A tryptophan on a β-strand is the most distinctive residue of this site, which also takes in neighbouring strands, loops and a short helical stretch. The target is an ester cyclase from a Chloroflexota bacterium, possibly just one domain of it. An 83-residue minibinder meets it through helices 2 and 3 and the loop between them. Plausible as they may be, the structures and binding effects here are all computed, not measured.

Target sequence: MSHHDNNLVVEKFYAEWKKGNWQGLGALLADNVVDHNPVPNQKPGKQGMIDGLKEFLQAFPDMQISGALMVCEGDKVFDHGVARATHKGTLTGIPASNRPVEFTYTDMYRIENGKIAEVWHVEDFVTVLQQIGAMPAASGAQPPASQPSTPTGRADKGRSQPGAPS

Starting binder: SRLSPAAIRRQRRVVDRIRNPDIRRQLRNVFSVLRGIQGIPDPARRRRWRRILIAQARRNLRFLRETGDDPEVIREIRRFLRS

## Design 1: N29M

With N29M, predicted binding improves. On binder helix 2, Asn29 hydrogen-bonds to target Asn37 and touches Val122. Methionine gives up that bond but lies against target His36, Asn37 and Trp120, while binder Arg25 now bonds to Asn37. A long, flexible, nonpolar side chain probably suits these rings better. This becomes the running best.

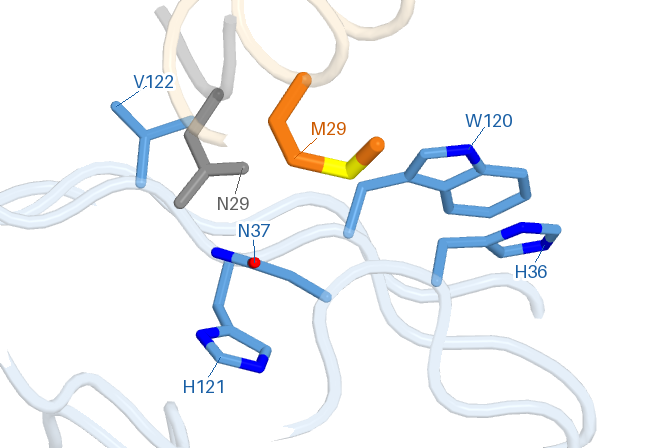
N29M near target His36, Asn37 and Trp120, with the old side chain gray, the new one orange and target residues blue. Dashes in these pictures mark polar contacts in a single prediction; the text counts only contacts that most of the models share.

## Design 2: I37L

Swap in I37L and the modelled binder ends up much weaker. Both isomers rest on target Phe78 from helix 2, though binder Arg25 loses target Asn37 in the variant. The local contacts do not explain so large a drop; branching may matter. Ile37 stays.

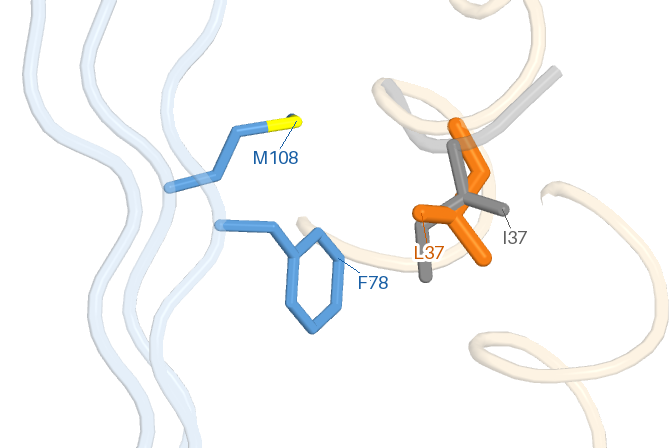
I37L beside target Phe78 and Met108.

## Design 3: D22G/M29E

The predicted affinity conferred by D22G/M29E falls far below that of the running best. The binder can no longer be placed reliably. Glycine removes the helix 2 side chain that meets target Phe125, and glutamate puts a charge where methionine meets His36 and Trp120. Either could be responsible, and neither is kept.

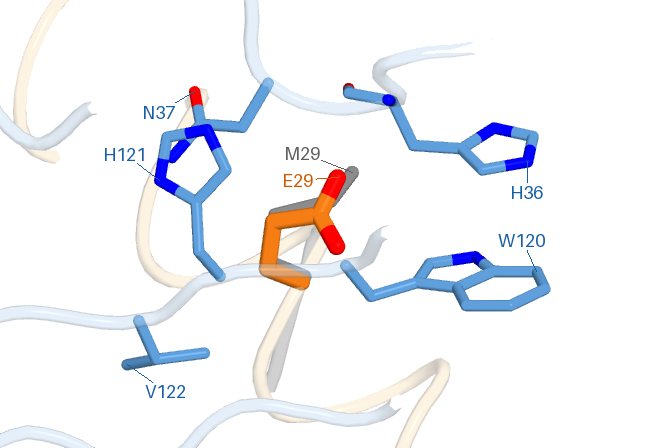
M29E with target His36, Asn37 and Trp120.

## Design 4: Q26I

With Q26I, computed binding suffers. Gln26, on binder helix 2, touches target Phe125 and hydrogen-bonds to the backbone of Glu123. Isoleucine keeps the ring contact but has no polar group to offer the backbone, which is the likely cost. Glutamine stays.

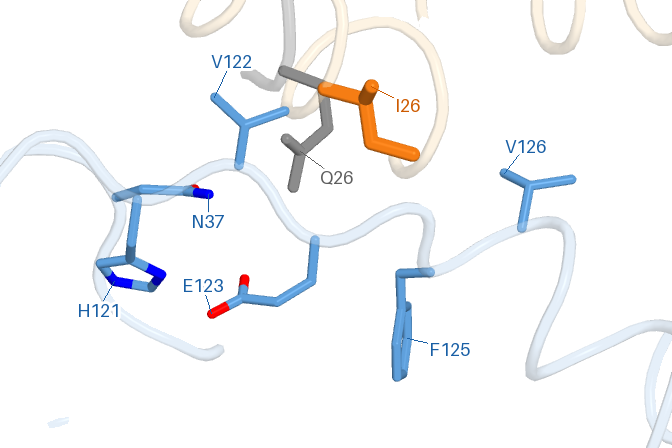
Q26I near target Glu123 and Phe125.

## Design 5: R59F

Swap in R59F and the binder is predicted to be weaker. From helix 3, Arg59 forms a salt bridge with target Asp124 and a hydrogen bond with Thr104. Phenylalanine merely leans on Asp124, Gln142 and Pro143, apparently a poor trade for pairing opposite charges. Arginine is retained.

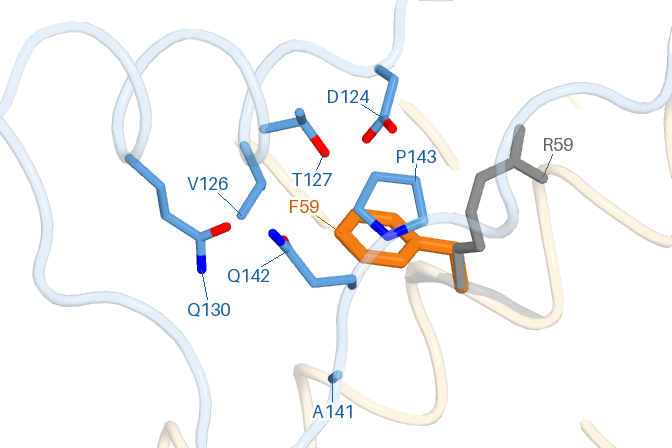
R59F with target Asp124, Gln142 and Pro143.

## Design 6: I40L

The affinity computed for I40L trails that of the running best by a wide margin. Either residue in the binder's loop contacts target Glu73 and Phe78, so the local contacts offer no explanation. Farther off, binder Arg25 loses target Asn37 and Met29 loses His36, perhaps because helix 2 sits differently. Ile40 remains.

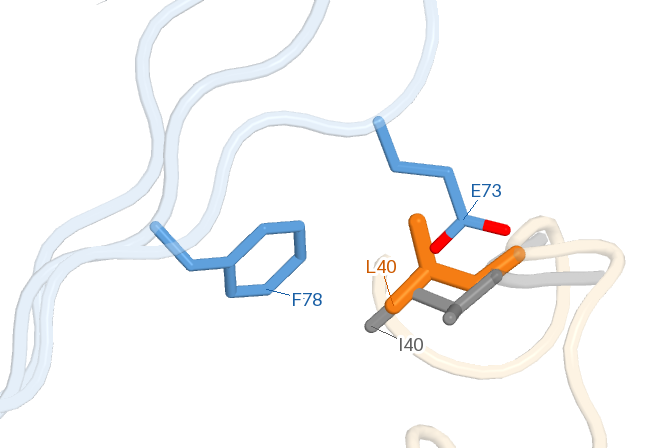
I40L beside target Glu73 and Phe78.

## Design 7: D22Y/R25L

With D22Y/R25L, predicted binding suffers badly. On binder helix 2, Tyr22 extends aspartate's contact with target Phe125 to Leu129 and Met135, but Leu25 finds no lasting partner where arginine bonds to Asn37. The binder shifts, and its Val33 leaves target Phe78 and Met108. The two effects cannot be separated, and both mutations are dropped.

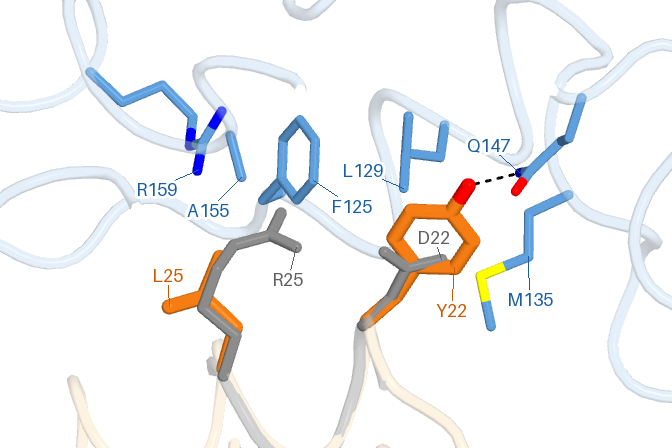
D22Y/R25L with target Phe125, Leu129 and Met135.

## Design 8: G36W

Swap in G36W and the binder is expected to be far weaker. Gly36, on binder helix 2, only grazes target Phe78 and Met108. Tryptophan reaches target Lys76 and Met108, while binder Val33 loses Met108. Glycine probably lets the helix approach the strands closely, so it stays.

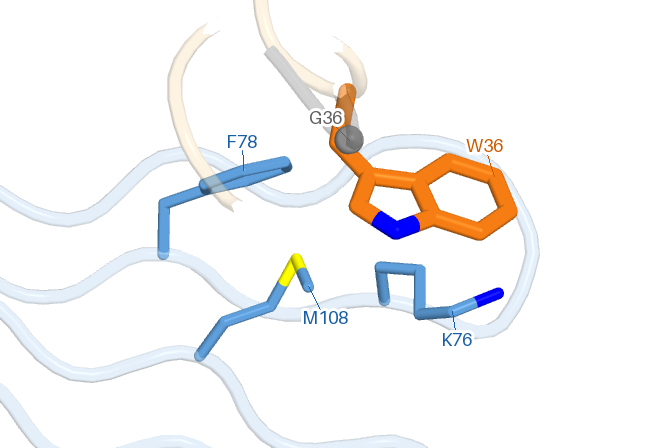
G36W with target Lys76, Phe78 and Met108.

## Design 9: D22L/L53I

The predicted affinity of D22L/L53I is far below that of the running best. Binder position 22 trades target Phe125 for Leu129, and position 53, on helix 3, keeps Thr106. Binder Val33 loses target Phe78 and Met108, and Pro41 loses Glu73. This design alone cannot apportion the loss, and the pair is discarded.

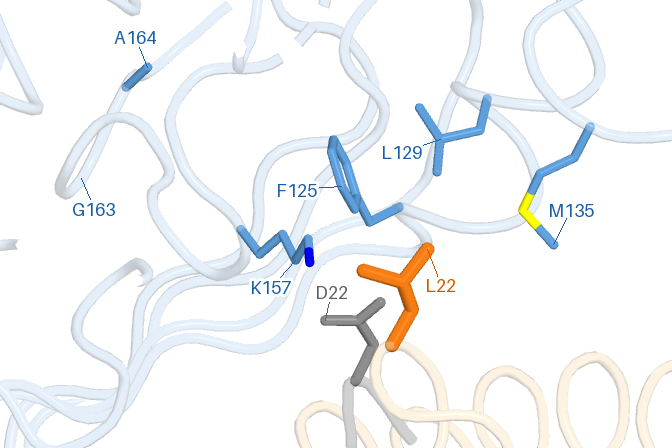
D22L near target Phe125, Leu129 and Met135.

## Design 10: W49L

With W49L, modelled binding improves. Trp49, on binder helix 3, spreads over the target's strands, including Leu69, Val71, Phe78, His80 and Thr106. Leucine touches just Leu69 and Phe78, and binder Ile40 gains target Val71. A smaller aliphatic side chain may let the binder settle more comfortably despite covering less surface. This is the new running best.

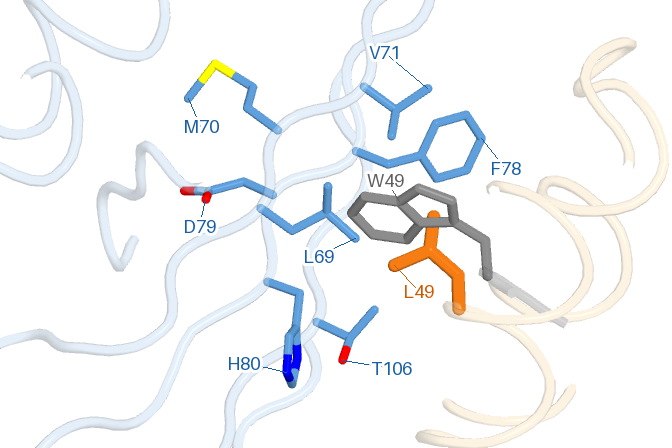
W49L with target Leu69, Val71, Phe78 and His80.

## Design 11: R25E/V30I

Swap in R25E/V30I and the predicted binder ends up much weaker. On helix 2, Arg25 bonds to target Asn37 and touches Val39, whereas glutamate only brushes Pro38. Binder position 30 hardly reaches target Val122 with either side chain. Losing arginine is the likelier cause, though it is not tested alone. Neither mutation carries forward.

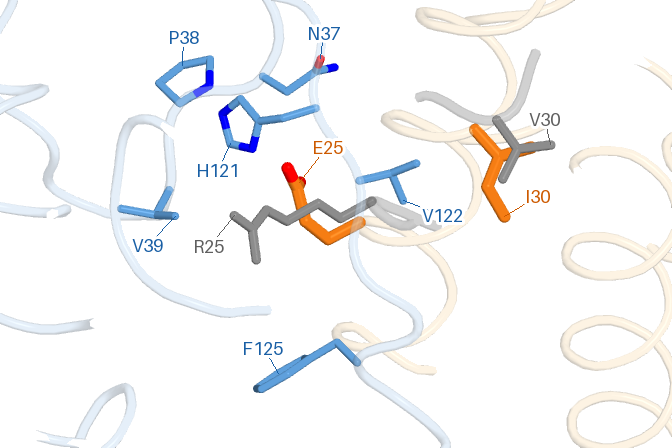
R25E/V30I near target Asn37, Pro38, Val39 and Val122.

## Design 12: L53I

The computed affinity conferred by L53I lags far behind that of the running best. Target Thr106 remains the partner, but binder Met29, Val33 and Ile40 lose target His36, Met108 and Val71, respectively. Branching next to the backbone may disturb how helix 3 sits, and could also account for design 9. Leucine stays.

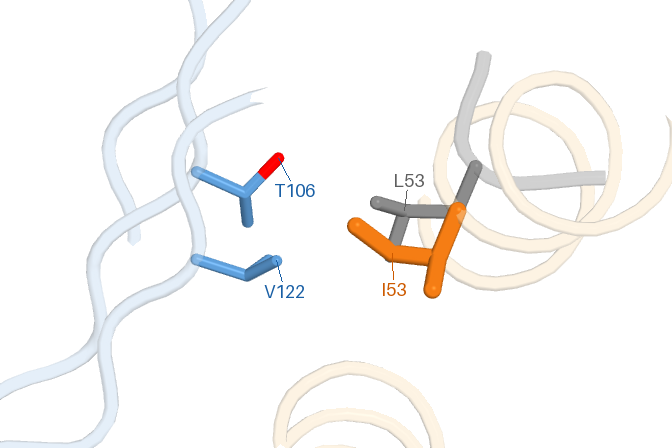
L53I beside target Thr106 and Val122.

## Design 13: V33F

With V33F, predicted binding drops sharply. Val33, on binder helix 2, rests on target Met108 and Val122. Phenylalanine adds Thr106, Asp107, Trp120 and His121, yet binder Ile37 loses target Phe78, Ile40 loses Val71 and Leu49 loses Leu69. The ring seems to prop its neighbours off the surface. Valine is kept.

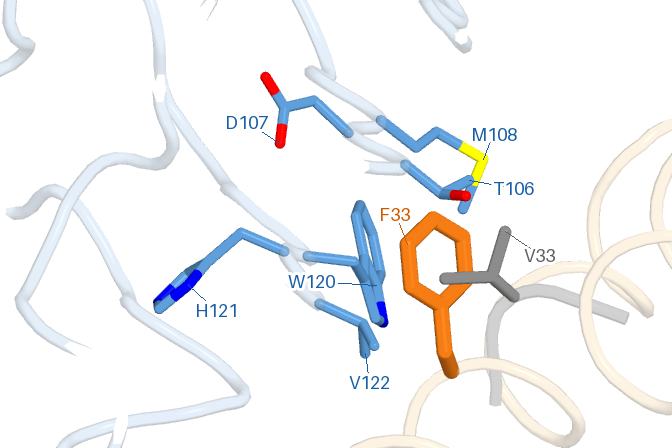
V33F with target Thr106, Met108, Trp120 and Val122.

## Design 14: R48M/L53H

Swap in R48M/L53H and the modelled binder ends up weaker. On helix 3, Met48 keeps little of arginine's contact with target Leu69. His53 hydrogen-bonds to target Thr106 where leucine simply packs, and binder Leu49 loses target Phe78. The new bond apparently does not offset the lost packing, and both mutations are set aside.

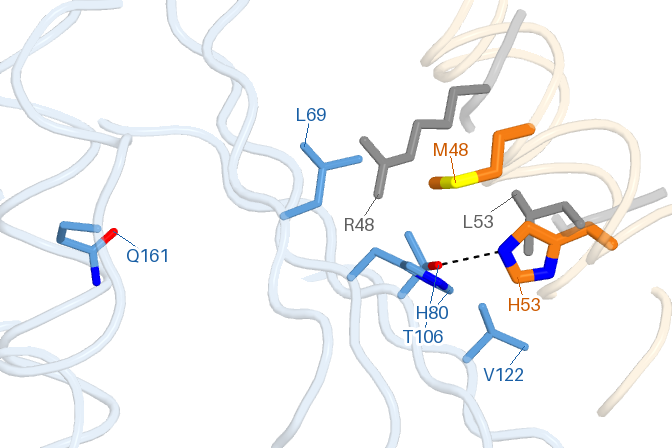
R48M/L53H with target Leu69, His80 and Thr106.

## Design 15: V30I/Q56Y

The predicted affinity conferred by V30I/Q56Y exceeds that of the running best. Gln56, on binder helix 3, only touches target Asp124. Tyrosine lies against Val122 and Asp124 and hydrogen-bonds to Thr104, Thr106 and the backbone of Tyr105, which suits this partly polar patch. Binder Ile30 still only skims target Val122, so tyrosine is the probable contributor, although no design isolates it. Both mutations join the running best.

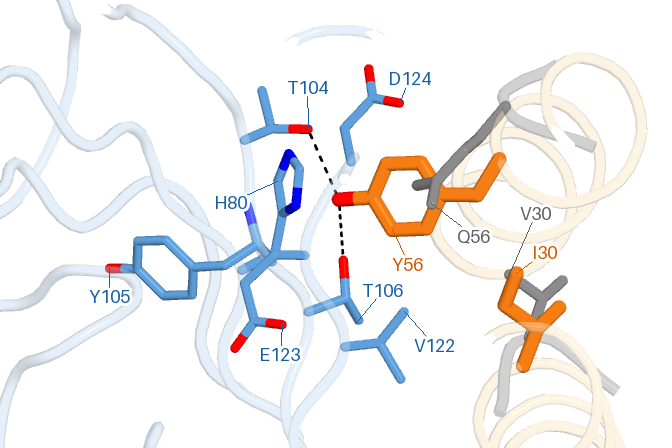
V30I/Q56Y with target Thr104, Tyr105, Thr106, Val122 and Asp124.

## Design 16: M29D

With M29D, computed binding suffers heavily. Aspartate hydrogen-bonds to target Asn37 but gives up methionine's contact with His36. The binder moves, its Arg25 loses Asn37, and its Asp42 comes near the like-charged target Glu73. Together with designs 1 and 3, this suggests that position 29 needs nonpolar reach more than a polar bond. Methionine stays.

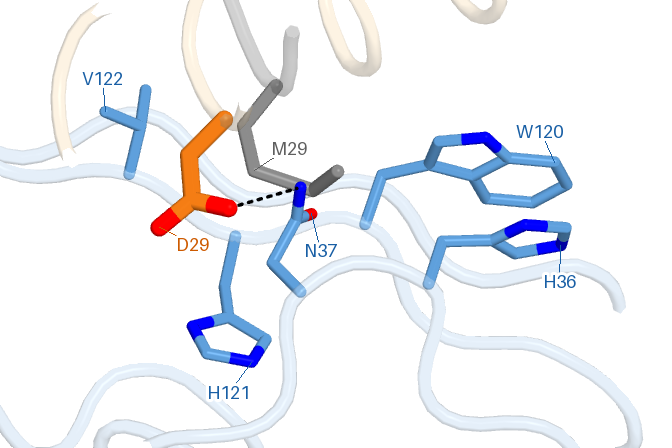
M29D near target His36, Asn37 and Trp120.

## Design 17: L49F

Swap in L49F and the binder is predicted to be much weaker. Phenylalanine keeps leucine's contacts with target Leu69, Val71 and Phe78 and adds His80 and Thr106, but binder Ser32 loses target Trp120 and Val33 loses Phe78. Like tryptophan earlier, an aromatic ring here seems too bulky. Leu49 remains.

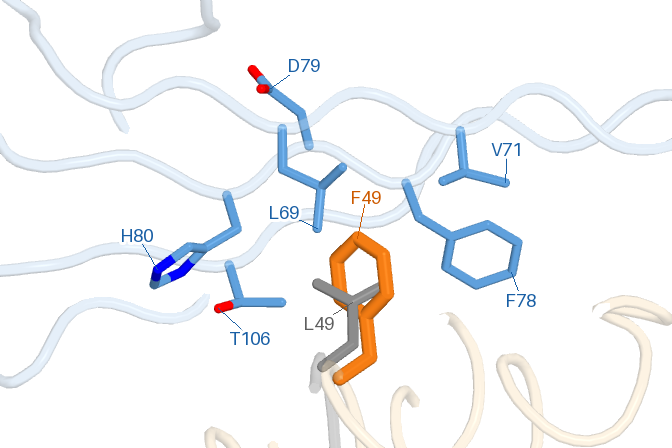
L49F with target Leu69, Val71, Phe78, His80 and Thr106.

## Design 18: I30W/R45I

The expected affinity of I30W/R45I trails that of the running best. Binder Trp30 makes firmer contact with target Val122, and Ile45, on helix 3, touches Glu73 as well as Val71. However, the binder shifts, its Arg25 losing target Asn37 and its Met29 losing His36. Added bulk or the lost positive charge near Glu73 could be the cause. Neither mutation is kept.

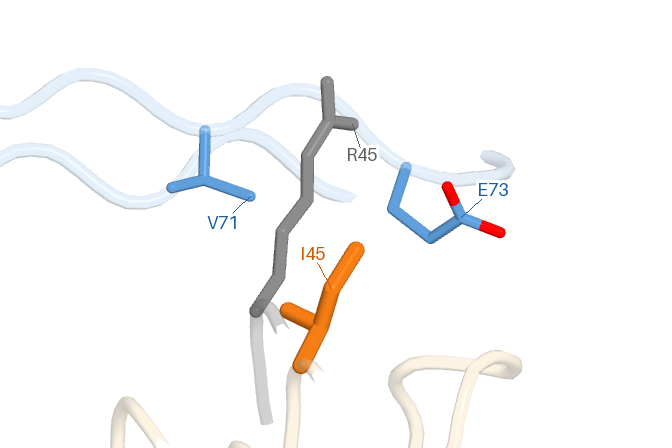
R45I beside target Val71 and Glu73.

## The overall best

Design 15 is the overall best, carrying N29M/V30I/W49L/Q56Y. It is predicted to bind far better than the starting binder, with a confidently modelled interface.

Final binder: SRLSPAAIRRQRRVVDRIRNPDIRRQLRMIFSVLRGIQGIPDPARRRRLRRILIAYARRNLRFLRETGDDPEVIREIRRFLRS

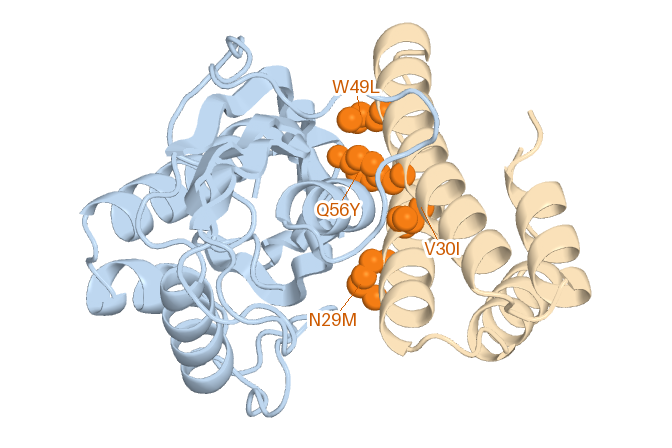
The final complex, with the target pale blue, the binder pale orange and side chains that differ from the start as orange spheres.

## What the target wants

The predictions favor compact aliphatic side chains over the target's strands. Binder Val33, Ile37, Ile40 and Leu49 gather around target Phe78, with Val71 and Met108 alongside, while binder Leu53 meets target Thr106 and Gly36 leaves room for a close approach.

Around this core, they favor a flexible nonpolar residue at binder position 29 beside target His36 and Asn37, and glutamine at 26 by Glu123 and Phe125. Arginine suits position 59 opposite target Asp124, and probably position 25 at Asn37. Tyrosine at 56 appears to combine packing with hydrogen bonds to target Thr104 and Thr106.

The predictions disfavor aromatic bulk at binder positions 33, 36 and 49, acidic residues at 29, and leucine–isoleucine exchanges at 37, 40 and 53. A side chain that gains contacts of its own often fares worse when its neighbours lose theirs.